# Side-chain substitutions in a minibinder against a Xylariales EthD domain protein

Target, an EthD domain-containing protein from Xylariales: MSSKQVIVNILYPKEAASNFDMEYYIKTHMPLVQKIWGPLGLKSWTVGTVNPESGFHVQAFLVWDSLDAFEKAPADEIFGDIKNFTNATPVRWVGQLYGHSAISS

Starting minibinder, 87 residues: SRLEIAEEAIRQILRENKRVYRKLGVSSDIAEDWLQFAYLVFQVRLQEEGGEGVSDEEFRRRLLAFLRAKAREHIAELRRKKREAEQ

The predicted pose of the binder on its target:
Amino acid sequence: MSSKQVIVNILYPKEAASNFDMEYYIKTHMPLVQKIWGPLGLKSWTVGTVNPESGFHVQAFLVWDSLDAFEKAPADEIFGDIKNFTNATPVRWVGQLYGHSAISS
Amino acid sequence: SRLEIAEEAIRQILRENKRVYRKLGVSSDIAEDWLQFAYLVFQVRLQEEGGEGVSDEEFRRRLLAFLRAKAREHIAELRRKKREAEQ
């Protein structure tokens, strides 16, 4: 089996919602992520809200070329930026990508 | 639960390396973020090996070994960068 693409989900707990800076996250943090990780195997990112009944209020959905690319990517600058938009520790999940489509009109 | 085992394992590896990370100027939050990313890698590889059925004790043993190795690698890279900056 060739290396599959992986999906990394970043989830922010609902208890920290009042202190989450969405404008900074979208306008500064995610562009930093794209700058550093885009050349290294990150293929897309998507950010949205999520129903608080889930236990979370924000989700990020990152598609990577491979688990190996994800493992090797430097992250210290990206991790060091988290304090600028939240005081929460994000919850992180991972899975293998089985299908994707981008549908345009 | 496997989540509780993972959280305890990460805390253990942070404790084992606390002084080294502090000397290298890495906050405990950043070190924890690295170990959480390492745990994601561990999960995919365990799944690929068909290892979801191992005992909780074996899961903990394998996870601790993996996280120790990843912390060692991270620290080695930080030391290399620090030495290069001092030239």
């Amino acid at each position: 089996m060739s290396s599959k693409q992986v999906i990394v989900n970043i989830l922010y707990p609902k208890e920290a919602a009042s202190n989450f800076d969405m404008e900074y996250y979208i306008k500064t943090h995610m562009p930093l992520v794209q700058k550093i990780w885009g050349p290294l195997g990150l293929k897309s990112w998507t950010v949205g809200t999520v129903n608080p009944e889930s236990g979370f209020h924000v989700q990020a959905f990152l598609v990577w070329d491979s688990l190996d690319a994800f493992e090797k990517a430097p992250a210290d600058e990206i991790f060091g930026d988290i304090k600028n938009f939240t005081n929460a520790t994000p919850v992180r999940w991972v899975g293998q990508l089985y299908g994707h489509s981008a549908i345009s009109s | 639960s496997r989540l509780e085992i993972a959280e305890e394992a990460i805390r253990q590896i942070l404790r084992e390396n606390k002084r080294v990370y502090r000397k290298l100027g890495v906050s405990s939050d950043i070190a924890e973020d690295w170990l959480q990313f390492a745990y994601l890698v561990f999960q995919v590889r365990l799944q690929e090996e068909g290892g979801e059925g191992v005992s909780d004790e074996e899961f903990r043993r394998r996870l601790l070994a993996f996280l120790r190795a990843k912390a060692r690698e991270h620290i080695a890279e930080l030391r290399r960068k620090k030495r290069e900056a001092e030239q």

The site on the target combined hydrophobic residues (Leu67, Phe70, Phe79, Val94), acidic ones (Asp68, Glu71, Asp76), and the strand residues Arg92 and Gln96. The binder laid its second helix across this surface, with Lys70 and His74 reaching in from its third helix. All structures and outcomes here come from computation, so any statement about binding is a prediction and not a measurement.

## Mutant 1: F37W+Q43W+H74R

F37W+Q43W+H74R scored level with the starting design. Binder Phe37 had sat among the target's Trp37, Phe70, Phe79 and Arg92, and tryptophan kept those neighbours while also reaching target Ile10. The new Trp43 leaned on target Val94, and Arg74 turned a hydrogen bond with target Asp76 into a salt bridge. Losses elsewhere, including binder Glu48's hydrogen bond to target Gln96, may have offset these gains. Nothing was kept.

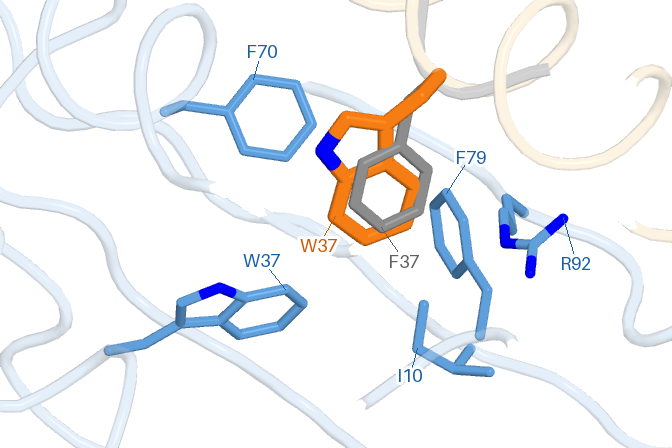
F37W beside target Ile10, Trp37, Phe70, Phe79 and Arg92, with the old side chain gray, the new one orange and target residues blue. Only one of the repeated predictions is pictured each time, with dashes for its possible hydrogen bonds; the text follows the consensus of the predictions, so the two can differ.

## Mutant 2: W34Y

W34Y scored above the starting design and became the best design so far. Binder Trp34 had covered target Pro74, Ala75, Asp76 and Phe79 and hydrogen-bonded to Asp76, whereas tyrosine only grazed the last two. Meanwhile, binder Ile30 and His74 settled against Asp76. The smaller ring may have let its neighbours fit more closely, though the contacts at position 34 alone would not suggest a gain.

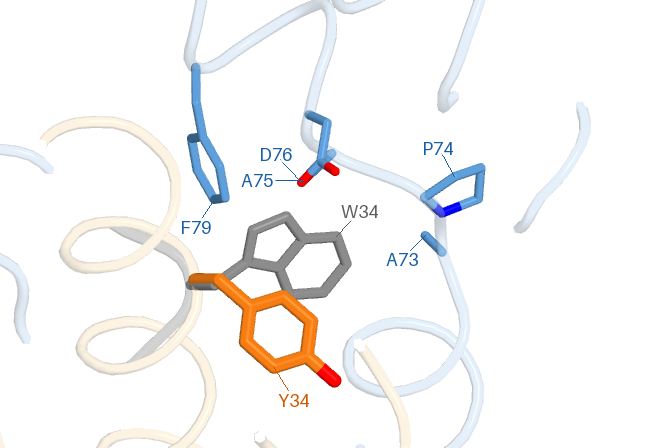
W34Y near target Pro74, Ala75, Asp76 and Phe79.

## Mutant 3: Y34F+F37R+L78F

Y34F+F37R+L78F fell far below the best design so far and was dropped. Neither new phenylalanine held a stable contact with the target. Binder Arg37 hydrogen-bonded to the backbone of target Phe70, Glu71 and Ala73, but gave up the aromatic contacts with target Trp37 and Phe79 and brought a positive charge close to target Arg92. Repulsion is a plausible cause, although the other substitutions may have contributed.

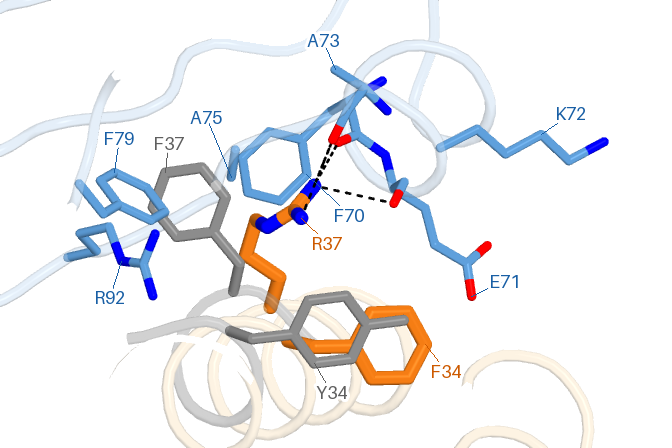
F37R and Y34F with target Phe70, Glu71, Ala73, Phe79 and Arg92.

## Mutant 4: D33N+F37Q

D33N+F37Q scored about the same as the best design so far and was not kept. At binder position 33, the salt bridge to target Arg92 became a neutral hydrogen bond. Binder Gln37 no longer reached target Trp37 but still lay against Phe70, Phe79 and Arg92, so an aromatic ring was not essential in this combination.

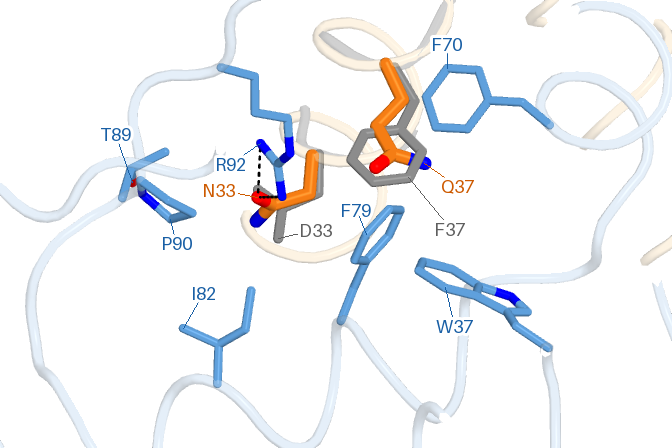
F37Q and D33N with target Trp37, Phe70, Phe79 and Arg92.

## Mutant 5: R45Y+Q47N+K70L

R45Y+Q47N+K70L landed far below the best design so far and was discarded. No reliable binding pose was predicted, so its contacts could not be read. Before the change, binder Arg45 had formed salt bridges with target Asp68 and Glu71, Lys70 had paired with Glu71, and Gln47 had only brushed target Gln96. Removing both positive charges from this acidic patch is the likeliest explanation.

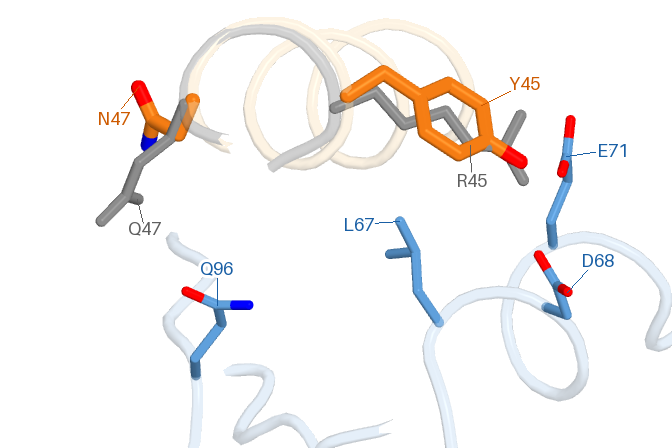
R45Y and Q47N, laid onto the earlier design's pose, near target Leu67, Asp68, Glu71 and Gln96.

## Mutant 6: D33N

On its own, D33N left the score essentially unchanged and was not adopted. Binder Asn33 stayed against target Phe79 and again replaced the salt bridge to target Arg92 with a hydrogen bond. A neutral acceptor apparently served about as well as a carboxylate.

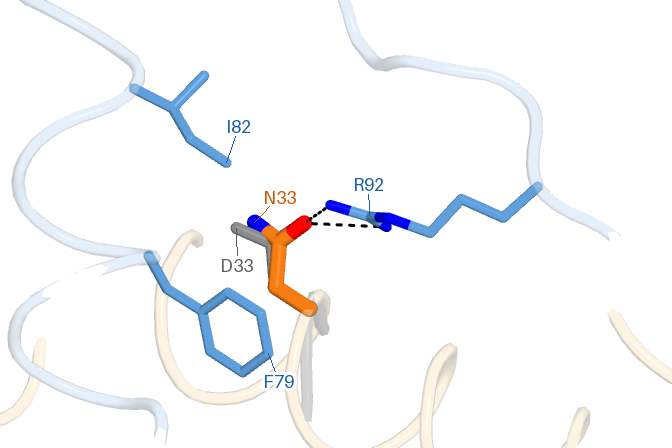
D33N beside target Phe79, Ile82 and Arg92.

## Mutant 7: F37Q

F37Q alone scored far below the best design so far and was set aside. Binder Gln37 touched target Phe70 and Phe79 but lost Trp37 and Arg92. Nearby, binder Ile30 slipped off target Phe79, Leu40 left target Phe70, and Gln36 lost its hydrogen bond to Arg92.

The same glutamine had cost nothing alongside Asn33 in mutant 4, where it kept contact with Arg92. This suggests that positions 33 and 37 were coupled, perhaps through the arginine they both faced.

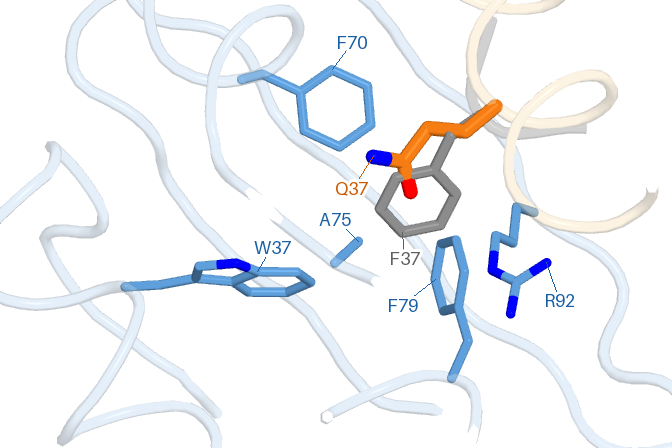
F37Q among target Trp37, Phe70, Phe79 and Arg92.

## Mutant 8: R45K+F66Y+H74I

With R45K+F66Y+H74I, the score dropped far below the best design so far, and none of the three was retained. Binder Lys45 kept the salt bridge to target Glu71 but not the one to Asp68, probably because lysine spans neighbouring carboxylates less easily than arginine. Ile74 lost the histidine's hold on target Asp76. New hydrogen bonds from binder Tyr66 to Glu71, and from Tyr34 to the target backbone, did not make up the difference.

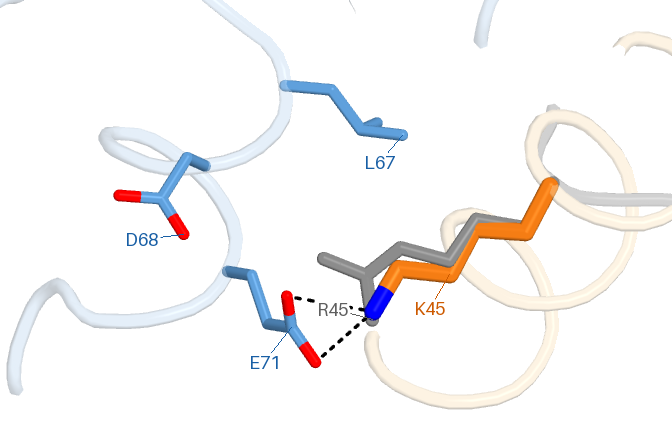
R45K facing target Leu67, Asp68 and Glu71.

## Mutant 9: E48H+K70R

E48H+K70R came in far below the best design so far and was dropped. Binder His48 preserved the hydrogen bond to target Gln96 and added some packing. Binder Arg70, however, bonded to the backbone of target Glu71 in place of the lysine's salt bridge. That lost ion pair is the more obvious suspect, but neither substitution was tested alone.

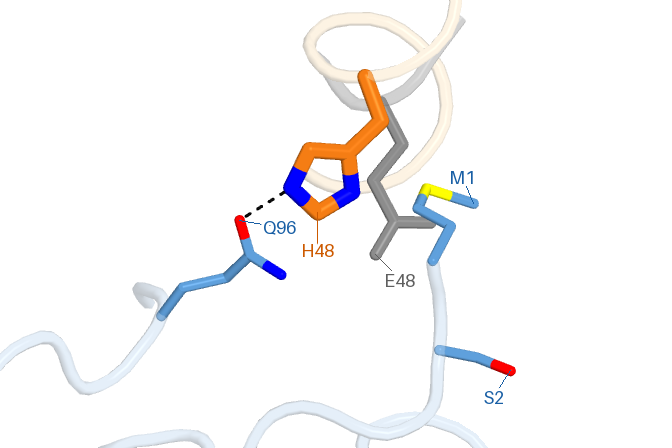
E48H near target Met1, Ser2 and Gln96.

## Mutant 10: A38M+L40G

A38M+L40G scored above the best design so far and took its place. Binder Ala38 had made no lasting contact, while the longer methionine rested against target Glu71. Leu40 had lain on target Phe70, Arg92, Trp93 and Val94, and glycine left just a faint touch on Val94.

Glycine usually destabilizes a helix, and here it also removed hydrophobic contact. Met38 may have outweighed that cost, or losing bulk may have helped the helix seat itself; the pair could not distinguish these possibilities.

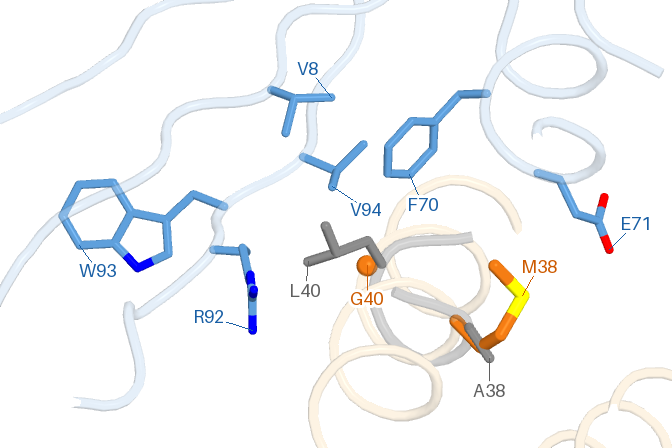
L40G and A38M with target Phe70, Glu71, Arg92, Trp93 and Val94.

## Mutant 11: D33N+F37Q+A69R

D33N+F37Q+A69R scored above the best design so far, and all three were carried forward. Binder Asn33 hydrogen-bonded to target Arg92 in place of the salt bridge, although binder Gln36 lost its own bond to that residue. Gln37 lay against target Phe70, Phe79 and Arg92, as in mutant 4. Binder position 69 stayed clear of the target as either alanine or arginine.

These contacts do not explain the gain. The amide pair had been neutral earlier, so the difference could have come from the Met38/Gly40 background or an indirect effect of Arg69.

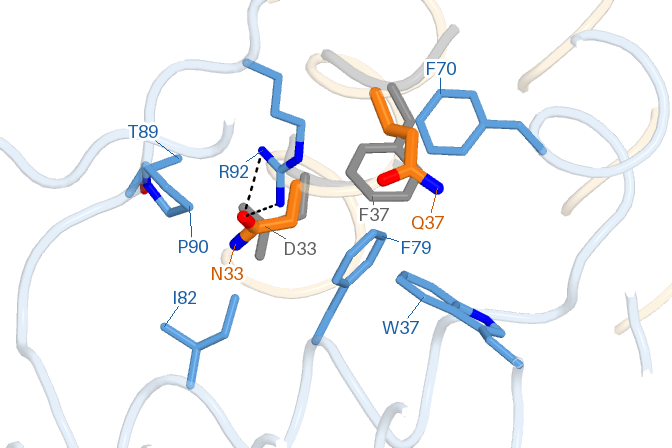
F37Q and D33N shown with target Trp37, Phe70, Phe79 and Arg92.

## Mutant 12: Y39F

Y39F matched the best design so far and was not kept. Binder position 39 did not engage the target with or without its hydroxyl.

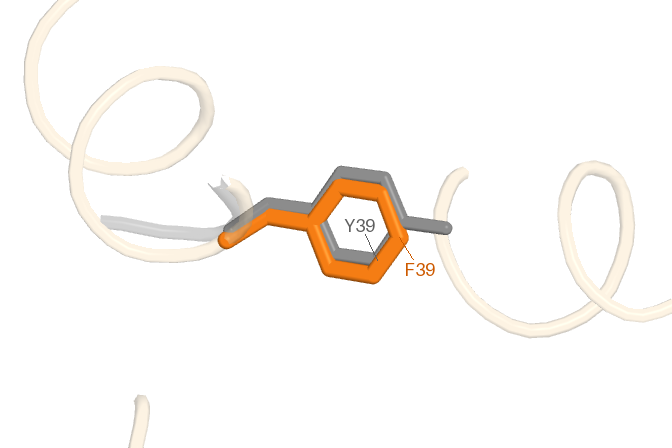
Y39F, with no target residue close enough to draw.

## Mutant 13: A65V

A65V made no real difference to the score, so alanine stayed. This position in the binder's third helix had no lasting target contact, and the extra bulk created none.

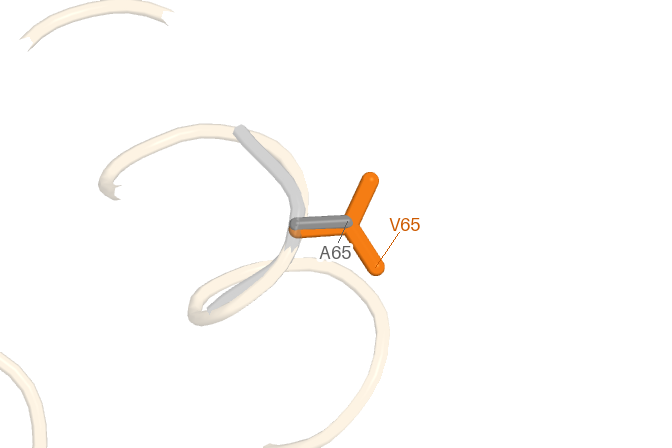
A65V, with no target residue near enough to show.

## Mutant 14: I30V

I30V scored on a par with the best design so far and was left out. The shorter binder side chain lost target Gly80 but still met Asp76 and Phe79, suggesting that the Gly80 contact contributed little.

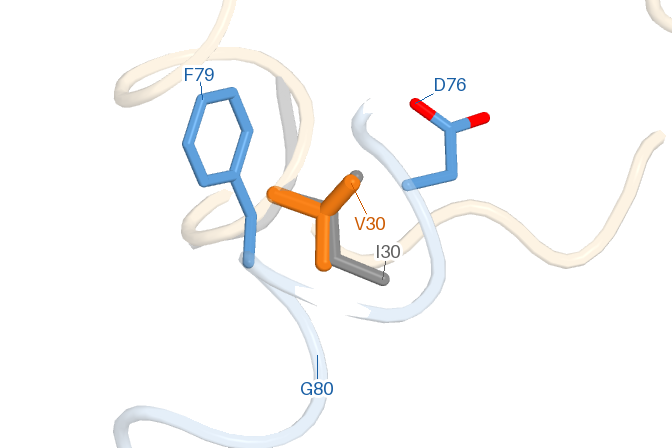
I30V next to target Asp76, Phe79 and Gly80.

## Mutant 15: Q47E+V54I

Q47E+V54I scored neither above nor below the best design so far and was not adopted. Binder Glu47 gained only a glancing contact with target Gln96, and loop position 54 remained out of contact.

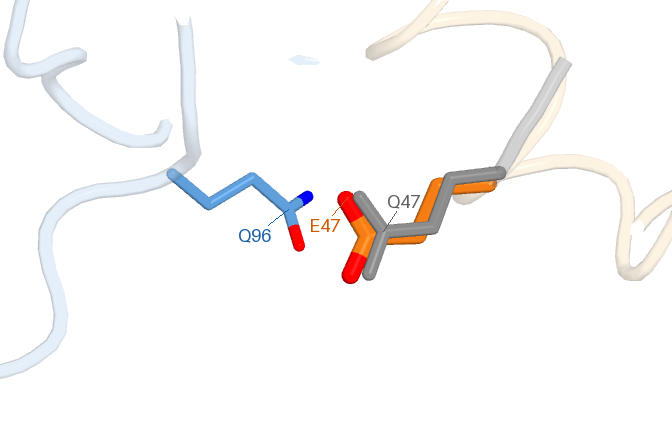
Q47E near target Gln96.

## Mutant 16: K18R

K18R left the score about where it was, and lysine stayed. The swap preserved the charge at a position in the binder's first helix that did not engage the target.

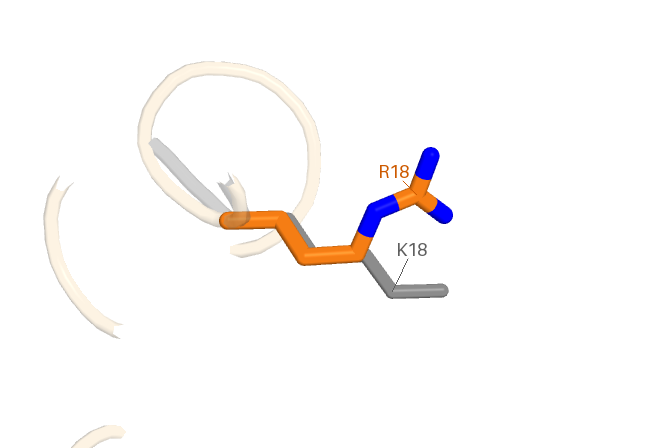
K18R, with no target residue within drawing range.

## The final design and what the target wants

The overall best was mutant 11, carrying D33N+W34Y+F37Q+A38M+L40G+A69R. It scored far above the starting design, with a confidently predicted interface.

Final sequence: SRLEIAEEAIRQILRENKRVYRKLGVSSDIAENYLQQMYGVFQVRLQEEGGEGVSDEEFRRRLLAFLRRKAREHIAELRRKKREAEQ

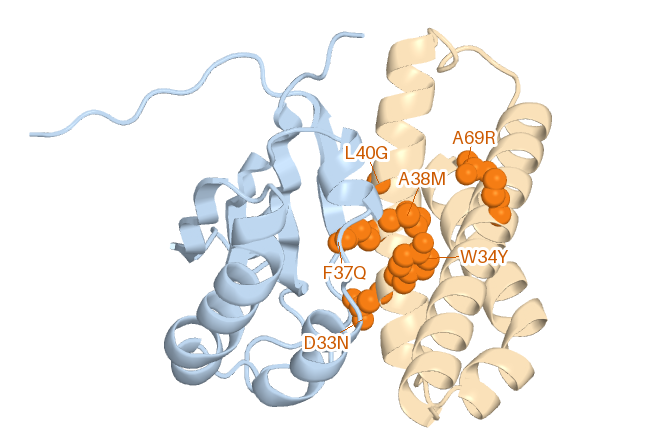
The whole final complex, with the target pale blue, the binder pale orange and side chains that differ from the start as orange spheres.

The predictions favor a helix that covers the target's hydrophobic residues, with binder Ile30 (or valine) and Tyr34 on Phe79, Val41 on Leu67 and Phe70, and Val44 on Leu67 and Val94. Tyrosine was preferred to tryptophan at 34, and Met38 with Gly40 was favored as a pair. Opposite target Arg92, position 33 suited a hydrogen-bond acceptor, while 37 took either phenylalanine or a glutamine partnered with Asn33.

They also favor keeping binder Arg45 against target Asp68 and Glu71, Lys70 against Glu71, a donor such as His74 against Asp76, and Glu48 against Gln96. Every mutant that altered Arg45 or Lys70 scored far lower, even with the charge preserved, though each carried other substitutions too. The predictions argue against disturbing those salt bridges, placing arginine at 37 beside target Arg92, or introducing Gln37 while Asp33 remains.